# An antibody Fv against a RelE/ParE family toxin

## The covered surface

The binder covered a patch of helices and neighbouring loops, including the amino terminus, on a RelE/ParE family toxin from a type II toxin-antitoxin system of the Bacteroidota/Chlorobiota group. This surface mixed aromatic and aliphatic side chains with polar and charged ones.

Target sequence: MRILEPFEDHFWEFYNSLPDQAKKKVDYVLQMVITLDRIPKQFFKHLVDGIYEIRIKSGSDIYRIFCFFDEGKPVILLNAIQKKTQKTPRKELERAKSLRSKYYESKDD

Starting Fv: VH: QVQLVQSGAEVKKPGASVKVSCKAFGYDDDLDLIHWVRQAPGQGLEWVGWILPGVGETKYAQKFQGRVTMTRDTSISTAYMELSRLRSDDTAVYYCARLDTSFKFIWLGVWGQGTMVTVSS VL: DIQMTQSPSSVSASVGDRVTIACRASQDISNYLNWYQQRPGKAPQLLIYAASNLQSGVPSRFSGSGSGTDFTLTINSLQPEDFATYYCQQGWSNPWTFGGGTKLEIK

Structure prediction before any mutation:
Amino acid sequence: MRILEPFEDHFWEFYNSLPDQAKKKVDYVLQMVITLDRIPKQFFKHLVDGIYEIRIKSGSDIYRIFCFFDEGKPVILLNAIQKKTQKTPRKELERAKSLRSKYYESKDD
Amino acid sequence: QVQLVQSGAEVKKPGASVKVSCKAFGYDDDLDLIHWVRQAPGQGLEWVGWILPGVGETKYAQKFQGRVTMTRDTSISTAYMELSRLRSDDTAVYYCARLDTSFKFIWLGVWGQGTMVTVSS
Amino acid sequence: DIQMTQSPSSVSASVGDRVTIACRASQDISNYLNWYQQRPGKAPQLLIYAASNLQSGVPSRFSGSGSGTDFTLTINSLQPEDFATYYCQQGWSNPWTFGGGTKLEIK
């Protein structure tokens, strides 16, 4: 099983802004990230340089949670977005990379 | 309100197989992970494994690997657990339970009523 | 496998008493610890998830605490319906494991 750890408040701000139905769908997809040995690509995709996206649809709404694997068990949750299109914005991918760097800087304790 | 209803009690001889069903009511077409947990008479709870009905992926406890098969029929919202080559120490109540989540925390939130399986000669 | 040790294995108490049940994990499981109540002849029911969060509909006389390896379930002012068996369960890694149970009996 995998452990999910939000880095700072980015995921929480996203999650708490969601309608109840979307929260349920996010929870369902996160359950699969936690428990499945292989996560179907419809829910989980490598983007670049060890950054992954968790992929959620709720009706016509499209959500993405950026994450990476830390050494050991943790999947570190970074920024998350609602998408207008199927393409992941380059700006949000760069934000995810920046947050990962910040995470490793804070981990030196 | 979500309910899990299991098949009735079974009496089996050693070496036989048993298949227990778990039907979900009040549930959308997508079933969450269904866990199977057993309890021998006067004993504690023992995890058997899980199935994700929408995908069909399974995970079994090492003790049961090779003897247990978990399946589903999503058209009737039903999960199954089959245990083969039964032994007397397989006598137990077998529960199905739905995995519930709140963000990253997971637990068994809805339980079936249990199915008594008795293995005796 | 992560071993879960509950103590005591049984306790005799009266209505109105305060009861404390301990659960110890064989390794650090953070707060991935759930508590279940099982009444005689019934399936278990969730009381507490993530060490300290009460499930909806669970009376406030129940509380949970702890993290890492040491966890506690507390029942304040016991009621007749609280006489049951209580199980802890770690949700940290497969296989999921349960404590051996604590039977709470009326004195």
């Amino acid at each position: 099983m995998r452990i999910l750890e939000p880095f700072e408040d980015h995921f929480w701000e996203f999650y708490n802004s969601l309608p109840d139905q979307a929260k349920k769908k996010v929870d369902y997809v996160l359950q699969m990230v936690i428990t499945l040995d292989r996560i179907p690509k419809q829910f989980f995709k490598h983007l670049v340089d060890g950054i992954y996206e968790i992929r959620i649809k709720s009706g016509s709404d499209i959500y993405r949670i950026f994450c990476f694997f830390d050494e050991g068990k943790p999947v570190i949750l970074l920024n998350a977005i609602q998408k207008k299109t199927q393409k992941t914005p380059r700006k949000e991918l760069e934000r995810a990379k920046s947050l990962r760097s910040k995470y490793y800087e804070s981990k030196d304790d | 309100q979500v309910q899990l209803v299991q098949s009735g009690a079974e009496v089996k001889k050693p070496g036989a197989s048993v298949k227990v069903s778990c039907k979900a009511f009040g549930y959308d077409d997508d079933l969450d992970l269904i866990h199977w947990v057993r309890q021998a008479p006067g004993q504690g709870l023992e995890w058997v494994g899980w199935i994700l009905p929408g995908v069909g992926e399974t995970k079994y406890a090492q003790k049961f690997q090779g003897r247990v098969t978990m399946t589903r029929d999503t058209s009737i919202s039903t999960a199954y657990m089959e245990l083969s080559r039964l032994r007397s120490d397989d006598t137990a109540v077998y529960y199905c339970a739905r995995l519930d989540t709140s963000f990253k925390f997971i637990w068994l939130g809805v339980w079936g009523q249990g199915t008594m399986v008795t293995v005796s000669s | 496998d992560i071993q879960m040790t509950q103590s005591p294995s049984s306790v005799s108490a009266s209505v109105g008493d305060r009861v404390t049940i301990a659960c110890r994990a064989s390794q650090d499981i953070s707060n991935y610890l759930n508590w279940y109540q099982q009444r005689p002849g019934k399936a278990p029911q969730l009381l507490i998830y993530a060490a300290s969060n009460l499930q909806s509909g669970v009376p406030s006389r129940f509380s949970g605490s702890g993290s890492g390896t040491d966890f506690t379930l507390t029942i304040n002012s016991l009621q007749p319906e609280d006489f049951a068996t209580y199980y802890c369960q770690q949700g940290w890694s497969n296989p999921w494991t349960f404590g051996g149970g604590t039977k709470l009996e009326i004195k």

Structures and outcomes were computed rather than measured, each mutation being judged by how a predictive model rated the interface. Binder residues carry H: or L: for the heavy or light chain, and target residues have no prefix. Numbering runs sequentially along each chain.

## Around the amino terminus and Asp37

The first step, L:p.Gly91Asp, was predicted to be tolerated. Both glycine and aspartate at this CDR-L3 position only grazed Met1. Elsewhere, H:Leu33 lost its backbone hydrogen bond to Gln31 and H:Glu57 its packing against Leu36, without evident cost. The starting Fv remained the working design.

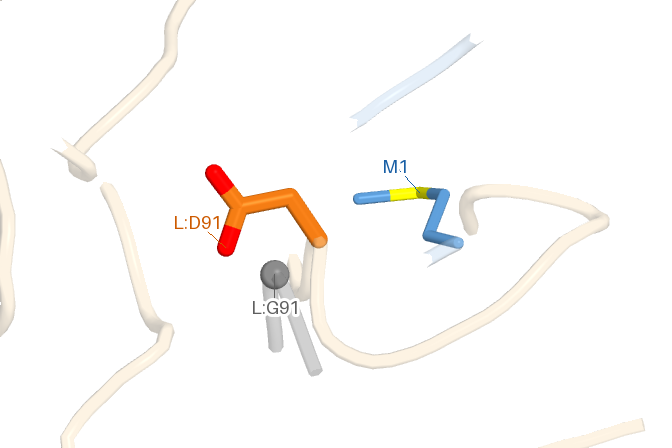
L:p.Gly91Asp beside Met1, with the old side chain in gray, the new in orange and the target in blue. Here and below, any dashes link polar atoms that lie close in one sampled model; the text follows the consensus of the predictions, so the two can differ.

Combining H:p.Asp32Glu, H:p.Lys59Ala and L:p.Gly91Arg lowered predicted affinity, and the set was dropped. H:Asp32 and L:Gly91 had made little contact, whereas H:Lys59 in CDR-H2 had formed a salt bridge with Asp37. Alanine could not supply that charge, a plausible cost, although the variant had no reliable pose.

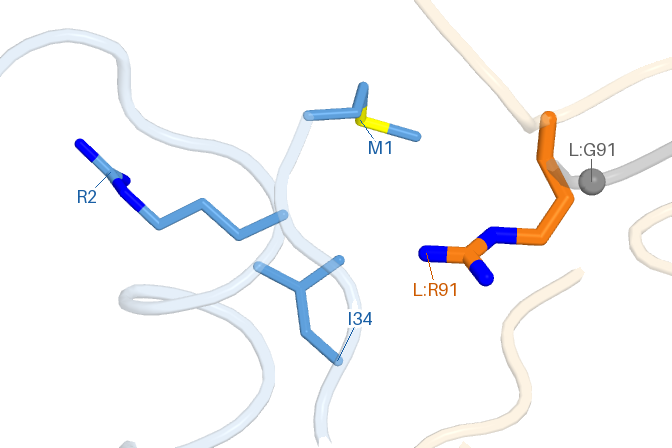
L:p.Gly91Arg with target Met1, Arg2 and Ile34.

With H:p.Asp32His, H:p.Lys104Thr and L:p.Asn94Glu, the Fv ranked far lower and was set aside. H:Lys104 in CDR-H3 had lain against Leu4, hydrogen-bonded to its backbone and paired with Glu5, while L:Asn94 had touched Met1. The new arrangement was uncertain; shortening the lysine or placing a charge beside methionine might have contributed.

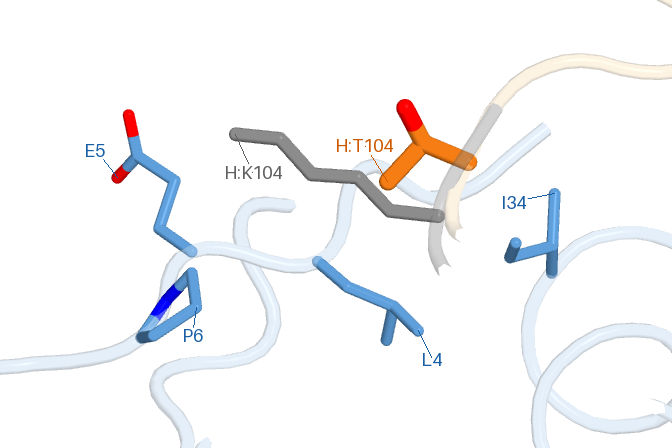
H:p.Lys104Thr with target Leu4, Glu5, Pro6 and Ile34.

The fourth step joined H:p.Glu57Asp, H:p.Leu99Phe and H:p.Ser102Val and was predicted to be damaging. H:Glu57 had reached Leu36 and the Asp37 backbone, H:Leu99 had engaged Gln31, and H:Ser102 had only brushed Asp27. The shorter acid may have fallen out of reach, but no dependable model showed this. None was kept.

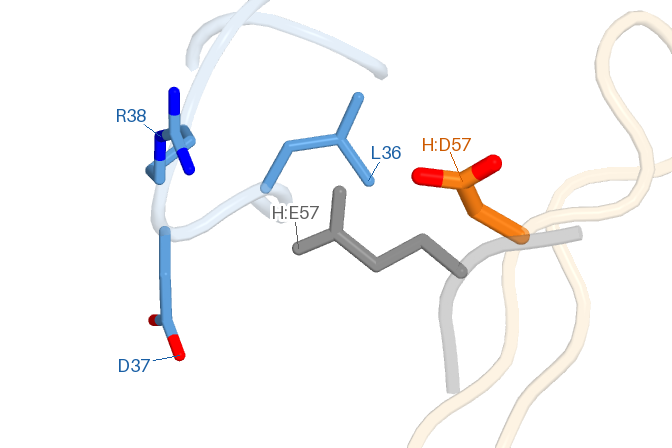
H:p.Glu57Asp near target Leu36, Asp37 and Arg38.

## CDR-H3 and the pocket at Phe11 and Trp12

A variant carrying H:p.Trp50Thr, H:p.Thr101Asn and H:p.Phe103Ile was predicted to bind far more weakly and was discarded. H:Trp50 had covered Thr35 and Leu36, and H:Thr101 had met Gln31. H:Phe103 had occupied a hydrophobic pocket formed by Pro6, Phe11, Trp12, Leu30 and Leu77. Removing both aromatic side chains probably sacrificed much packing, though the variant could not be placed confidently.

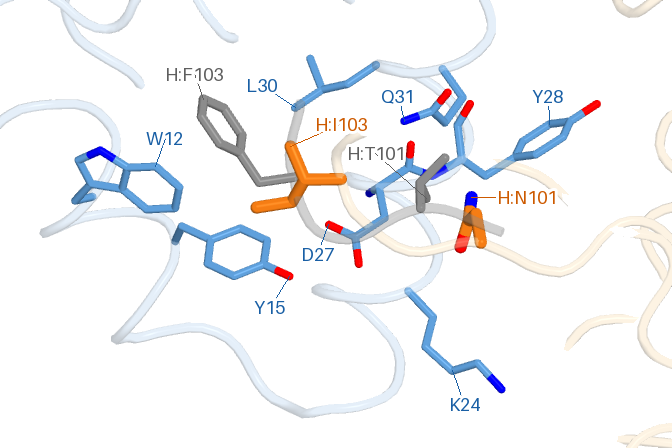
H:p.Phe103Ile and H:p.Thr101Asn with target Trp12, Tyr15, Asp27, Leu30 and Gln31.

Predicted affinity after H:p.Lys104Asp and L:p.Trp92Tyr was much lower, so neither was retained. Aspartate reversed the charge that had paired with Glu5, and tyrosine reduced a CDR-L3 ring that had rested on Ile3 and Lys73. Repulsion from Glu5 was a reasonable inference, but the pose was doubtful and the mutations were not separated.

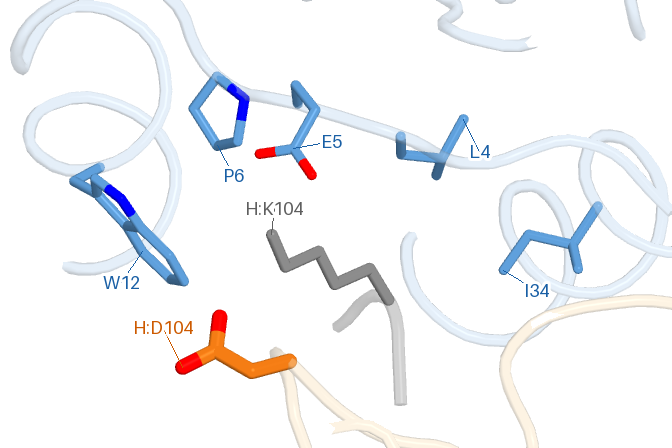
H:p.Lys104Asp, laid onto the earlier design's pose, near target Leu4, Glu5 and Pro6.

Together, H:p.Phe103Tyr, H:p.Ile106Pro and L:p.Asn94Arg were predicted to be severely damaging. They altered the pocket ring, the isoleucine against Met1 and Ile34, and the asparagine beside Met1. Proline might have distorted CDR-H3, or arginine might have suited its nonpolar neighbour poorly. No trustworthy pose settled the matter, and the working design stood.

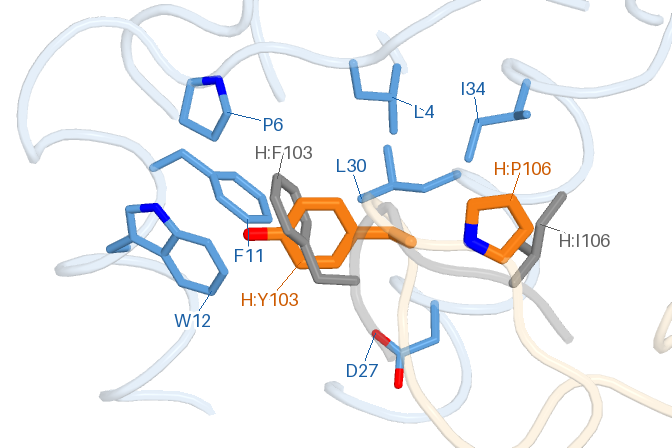
H:p.Phe103Tyr and H:p.Ile106Pro with target Phe11, Trp12, Leu30 and Ile34.

On its own, H:p.Phe103Trp ranked lower and was rejected. Tryptophan preserved aromatic character at the pocket, so its larger ring system may have been harder to accommodate there. That explanation stayed tentative because the modelled placement was unreliable.

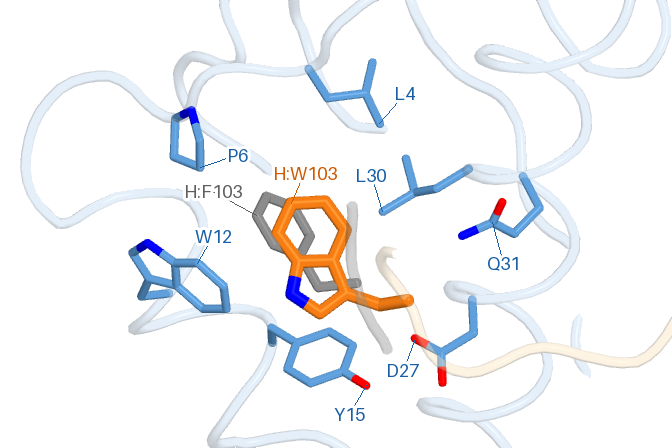
H:p.Phe103Trp with target Pro6, Trp12, Tyr15 and Leu30.

The ninth step, H:p.Glu57Val with H:p.Phe103Thr and H:p.Ile106Thr, gave far lower predicted affinity and was not carried forward. Valine could not reproduce the side-chain hydrogen bond to the Asp37 backbone, and small polar threonines replaced the hydrophobic groups facing the pocket, Met1 and Ile34. Any of these losses could have mattered; the resulting geometry was unresolved.

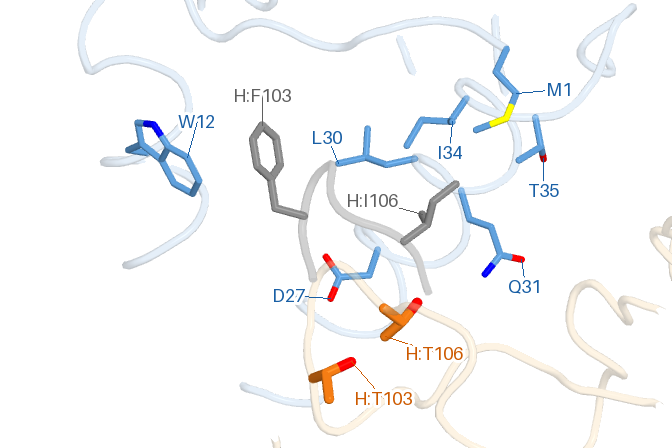
H:p.Phe103Thr and H:p.Ile106Thr, laid onto the earlier design's pose, with target Met1, Trp12, Leu30 and Ile34.

## The Gln31 helix and the adjoining terminal loop

The CDR-H1 mutation H:p.Leu33Phe was predicted to be advantageous and entered the working design. Leucine had contacted Gln31 and Thr35; phenylalanine kept both and reached Leu36, suggesting that its broader face covered this end of the helix better. H:Leu52 gained packing against Tyr28, and H:Val55 against Met32. Gln31 lost backbone hydrogen bonds with heavy positions 33 and 99 but gained one with H:Phe103, while H:Ile106 left Met1.

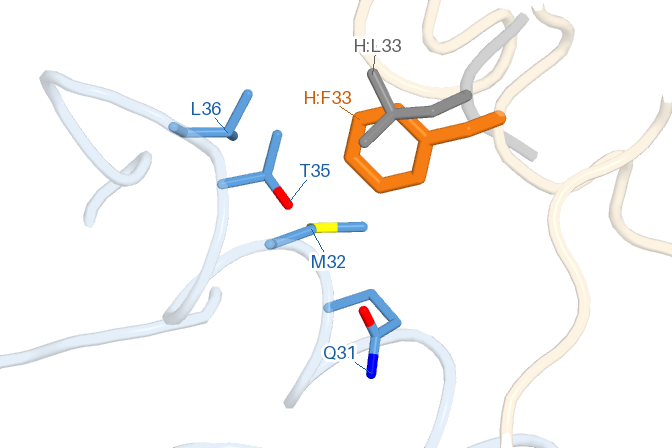
H:p.Leu33Phe with target Gln31, Met32, Thr35 and Leu36.

On this background, H:p.Lys104Ser left the ranking essentially unchanged and was not adopted. Lysine had been lying against Leu4, by now without the Glu5 salt bridge, whereas serine only skimmed Gln31 and Ile34. The H:Phe103 backbone bond to Gln31 also disappeared. Neither the length nor the charge of lysine therefore seemed essential here.

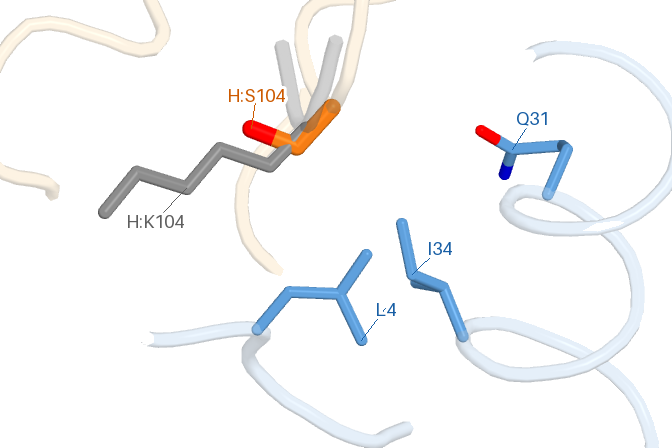
H:p.Lys104Ser near target Leu4, Gln31 and Ile34.

An Fv with L:p.Trp92Tyr and L:p.Asn94Phe was predicted to bind more tightly and became the working design. L:Tyr92 gave up the tryptophan's contact with Ile3, but L:Phe94 spanned Met1 and Thr35, where asparagine had met only Met1. H:Ile106 also returned to Met1. Better nonpolar enclosure of this methionine could explain the gain, although the credit belonged to the pair.

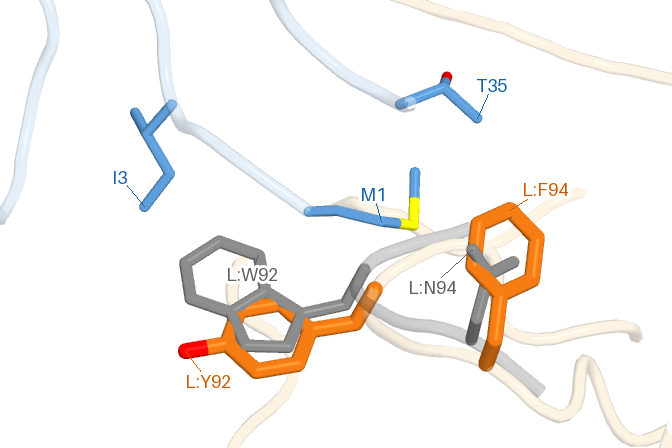
L:p.Trp92Tyr and L:p.Asn94Phe with target Met1, Ile3 and Thr35.

## The helical face at Tyr28 and Met32

Introducing H:p.Leu31Glu, H:p.Leu52Phe and H:p.Phe103Tyr raised predicted affinity, and all three were kept. H:Glu31 hydrogen-bonded to Tyr28, which leucine had scarcely reached. H:Phe52 retained the contacts with Tyr28, Met32 and Leu36 using a larger surface. H:Tyr103 packed more narrowly, against Phe11 and Trp12, and made a backbone hydrogen bond with Asp27. H:Glu57 also bonded to the Asp37 backbone, so added polar contacts may have helped. Tyrosine at the pocket, part of the low-ranking seventh step, was evidently acceptable in this setting.

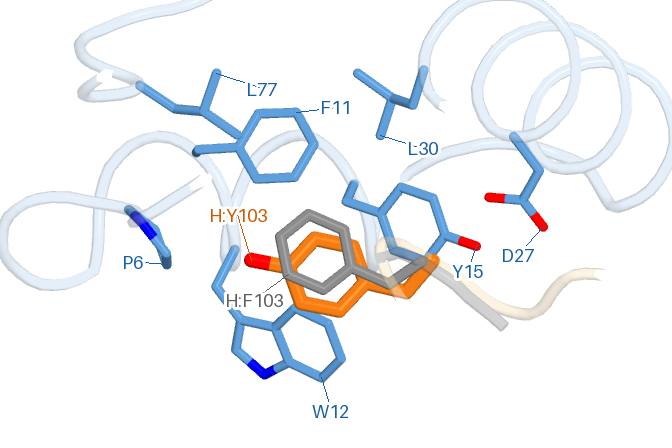
H:p.Phe103Tyr among target Phe11, Trp12, Tyr15, Asp27 and Leu30.

The combination of H:p.Asp29Phe, H:p.Asp32His and H:p.Leu99Met ranked higher and was carried forward. Local contacts did not explain this: heavy position 29 lost its packing against Tyr28, 32 its hydrogen bond to Gln31, and 99 its close contact with Gln31. The benefit may have been indirect, since H:Glu31 gained a backbone hydrogen bond with Gln31, and H:Glu57 settled against Asp37 and bonded to the Arg38 backbone.

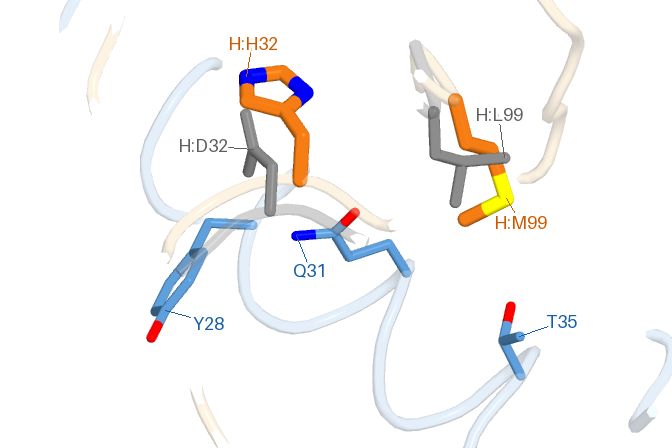
H:p.Leu99Met and H:p.Asp32His with target Tyr28, Gln31 and Thr35.

After H:p.Phe52Leu, H:p.Lys104Gln and L:p.Tyr92Trp, the Fv was predicted to bind more weakly, and the set was dropped. H:Leu52 kept Met32 but exchanged Leu36 for Tyr28, H:Gln104 kept Leu4 but lost Pro6, and either light-chain ring touched Ile3. H:Glu57 lost its bond to the Asp37 backbone. These losses perhaps outweighed a new salt bridge between H:Glu31 and Lys25.

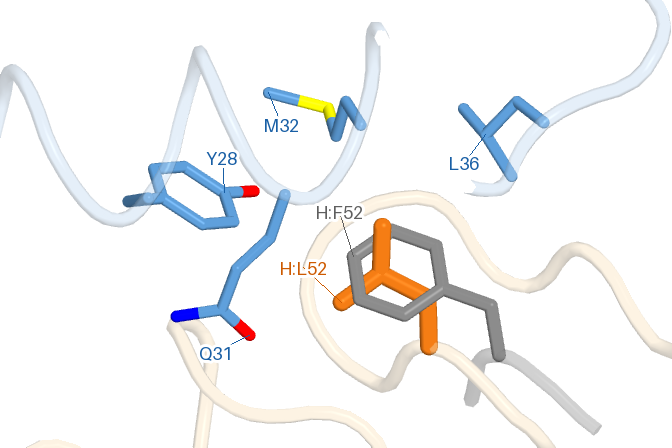
H:p.Phe52Leu with target Tyr28, Gln31, Met32 and Leu36.

## The interface as a whole

The best design came from the fourteenth step and ranked far above the start, with a confidently predicted interface.

Its sequence: VH: QVQLVQSGAEVKKPGASVKVSCKAFGYDFDEHFIHWVRQAPGQGLEWVGWIFPGVGETKYAQKFQGRVTMTRDTSISTAYMELSRLRSDDTAVYYCARMDTSYKFIWLGVWGQGTMVTVSS VL: DIQMTQSPSSVSASVGDRVTIACRASQDISNYLNWYQQRPGKAPQLLIYAASNLQSGVPSRFSGSGSGTDFTLTINSLQPEDFATYYCQQGYSFPWTFGGGTKLEIK

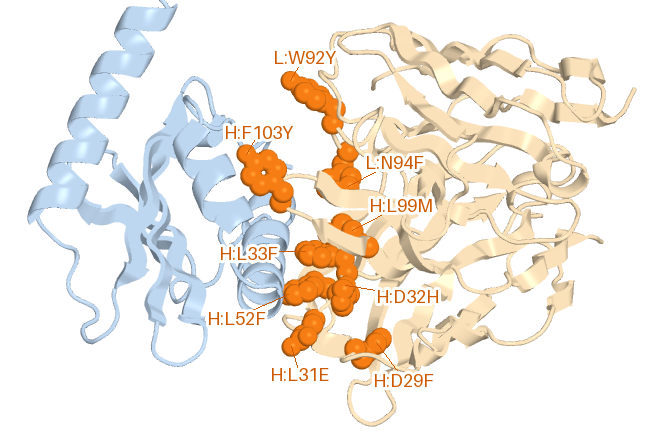
The final complex, with the target in pale blue, the binder in pale orange and side chains differing from the start as orange spheres.

The predictions favored aromatic cover over Gln31, Met32, Thr35 and Leu36, supplied by H:Phe33, H:Trp50 and H:Phe52, although only the gain from H:Phe33 was isolated. The pocket at Phe11 and Trp12 suited phenylalanine or tyrosine at heavy position 103. Met1 was best served by nonpolar neighbours, H:Ile106, L:Phe94 and L:Trp96, with L:Tyr32 and L:Tyr92 against Ile3. Polar partners completed the site: H:Glu31 at Tyr28 and Gln31, H:Glu57 at the backbone of Asp37 and Arg38, and H:Lys59 opposite the charge of Asp37.

The clearest substitution to avoid was tryptophan at heavy position 103. Less certainly, because they appeared only in combinations, the predictions disfavored nonaromatic residues there, proline or threonine in place of H:Ile106, charged residues at light position 94, and replacement of H:Trp50, H:Glu57 or H:Lys59. Heavy position 104 tolerated serine, but an acid so near Glu5 appeared a poor choice.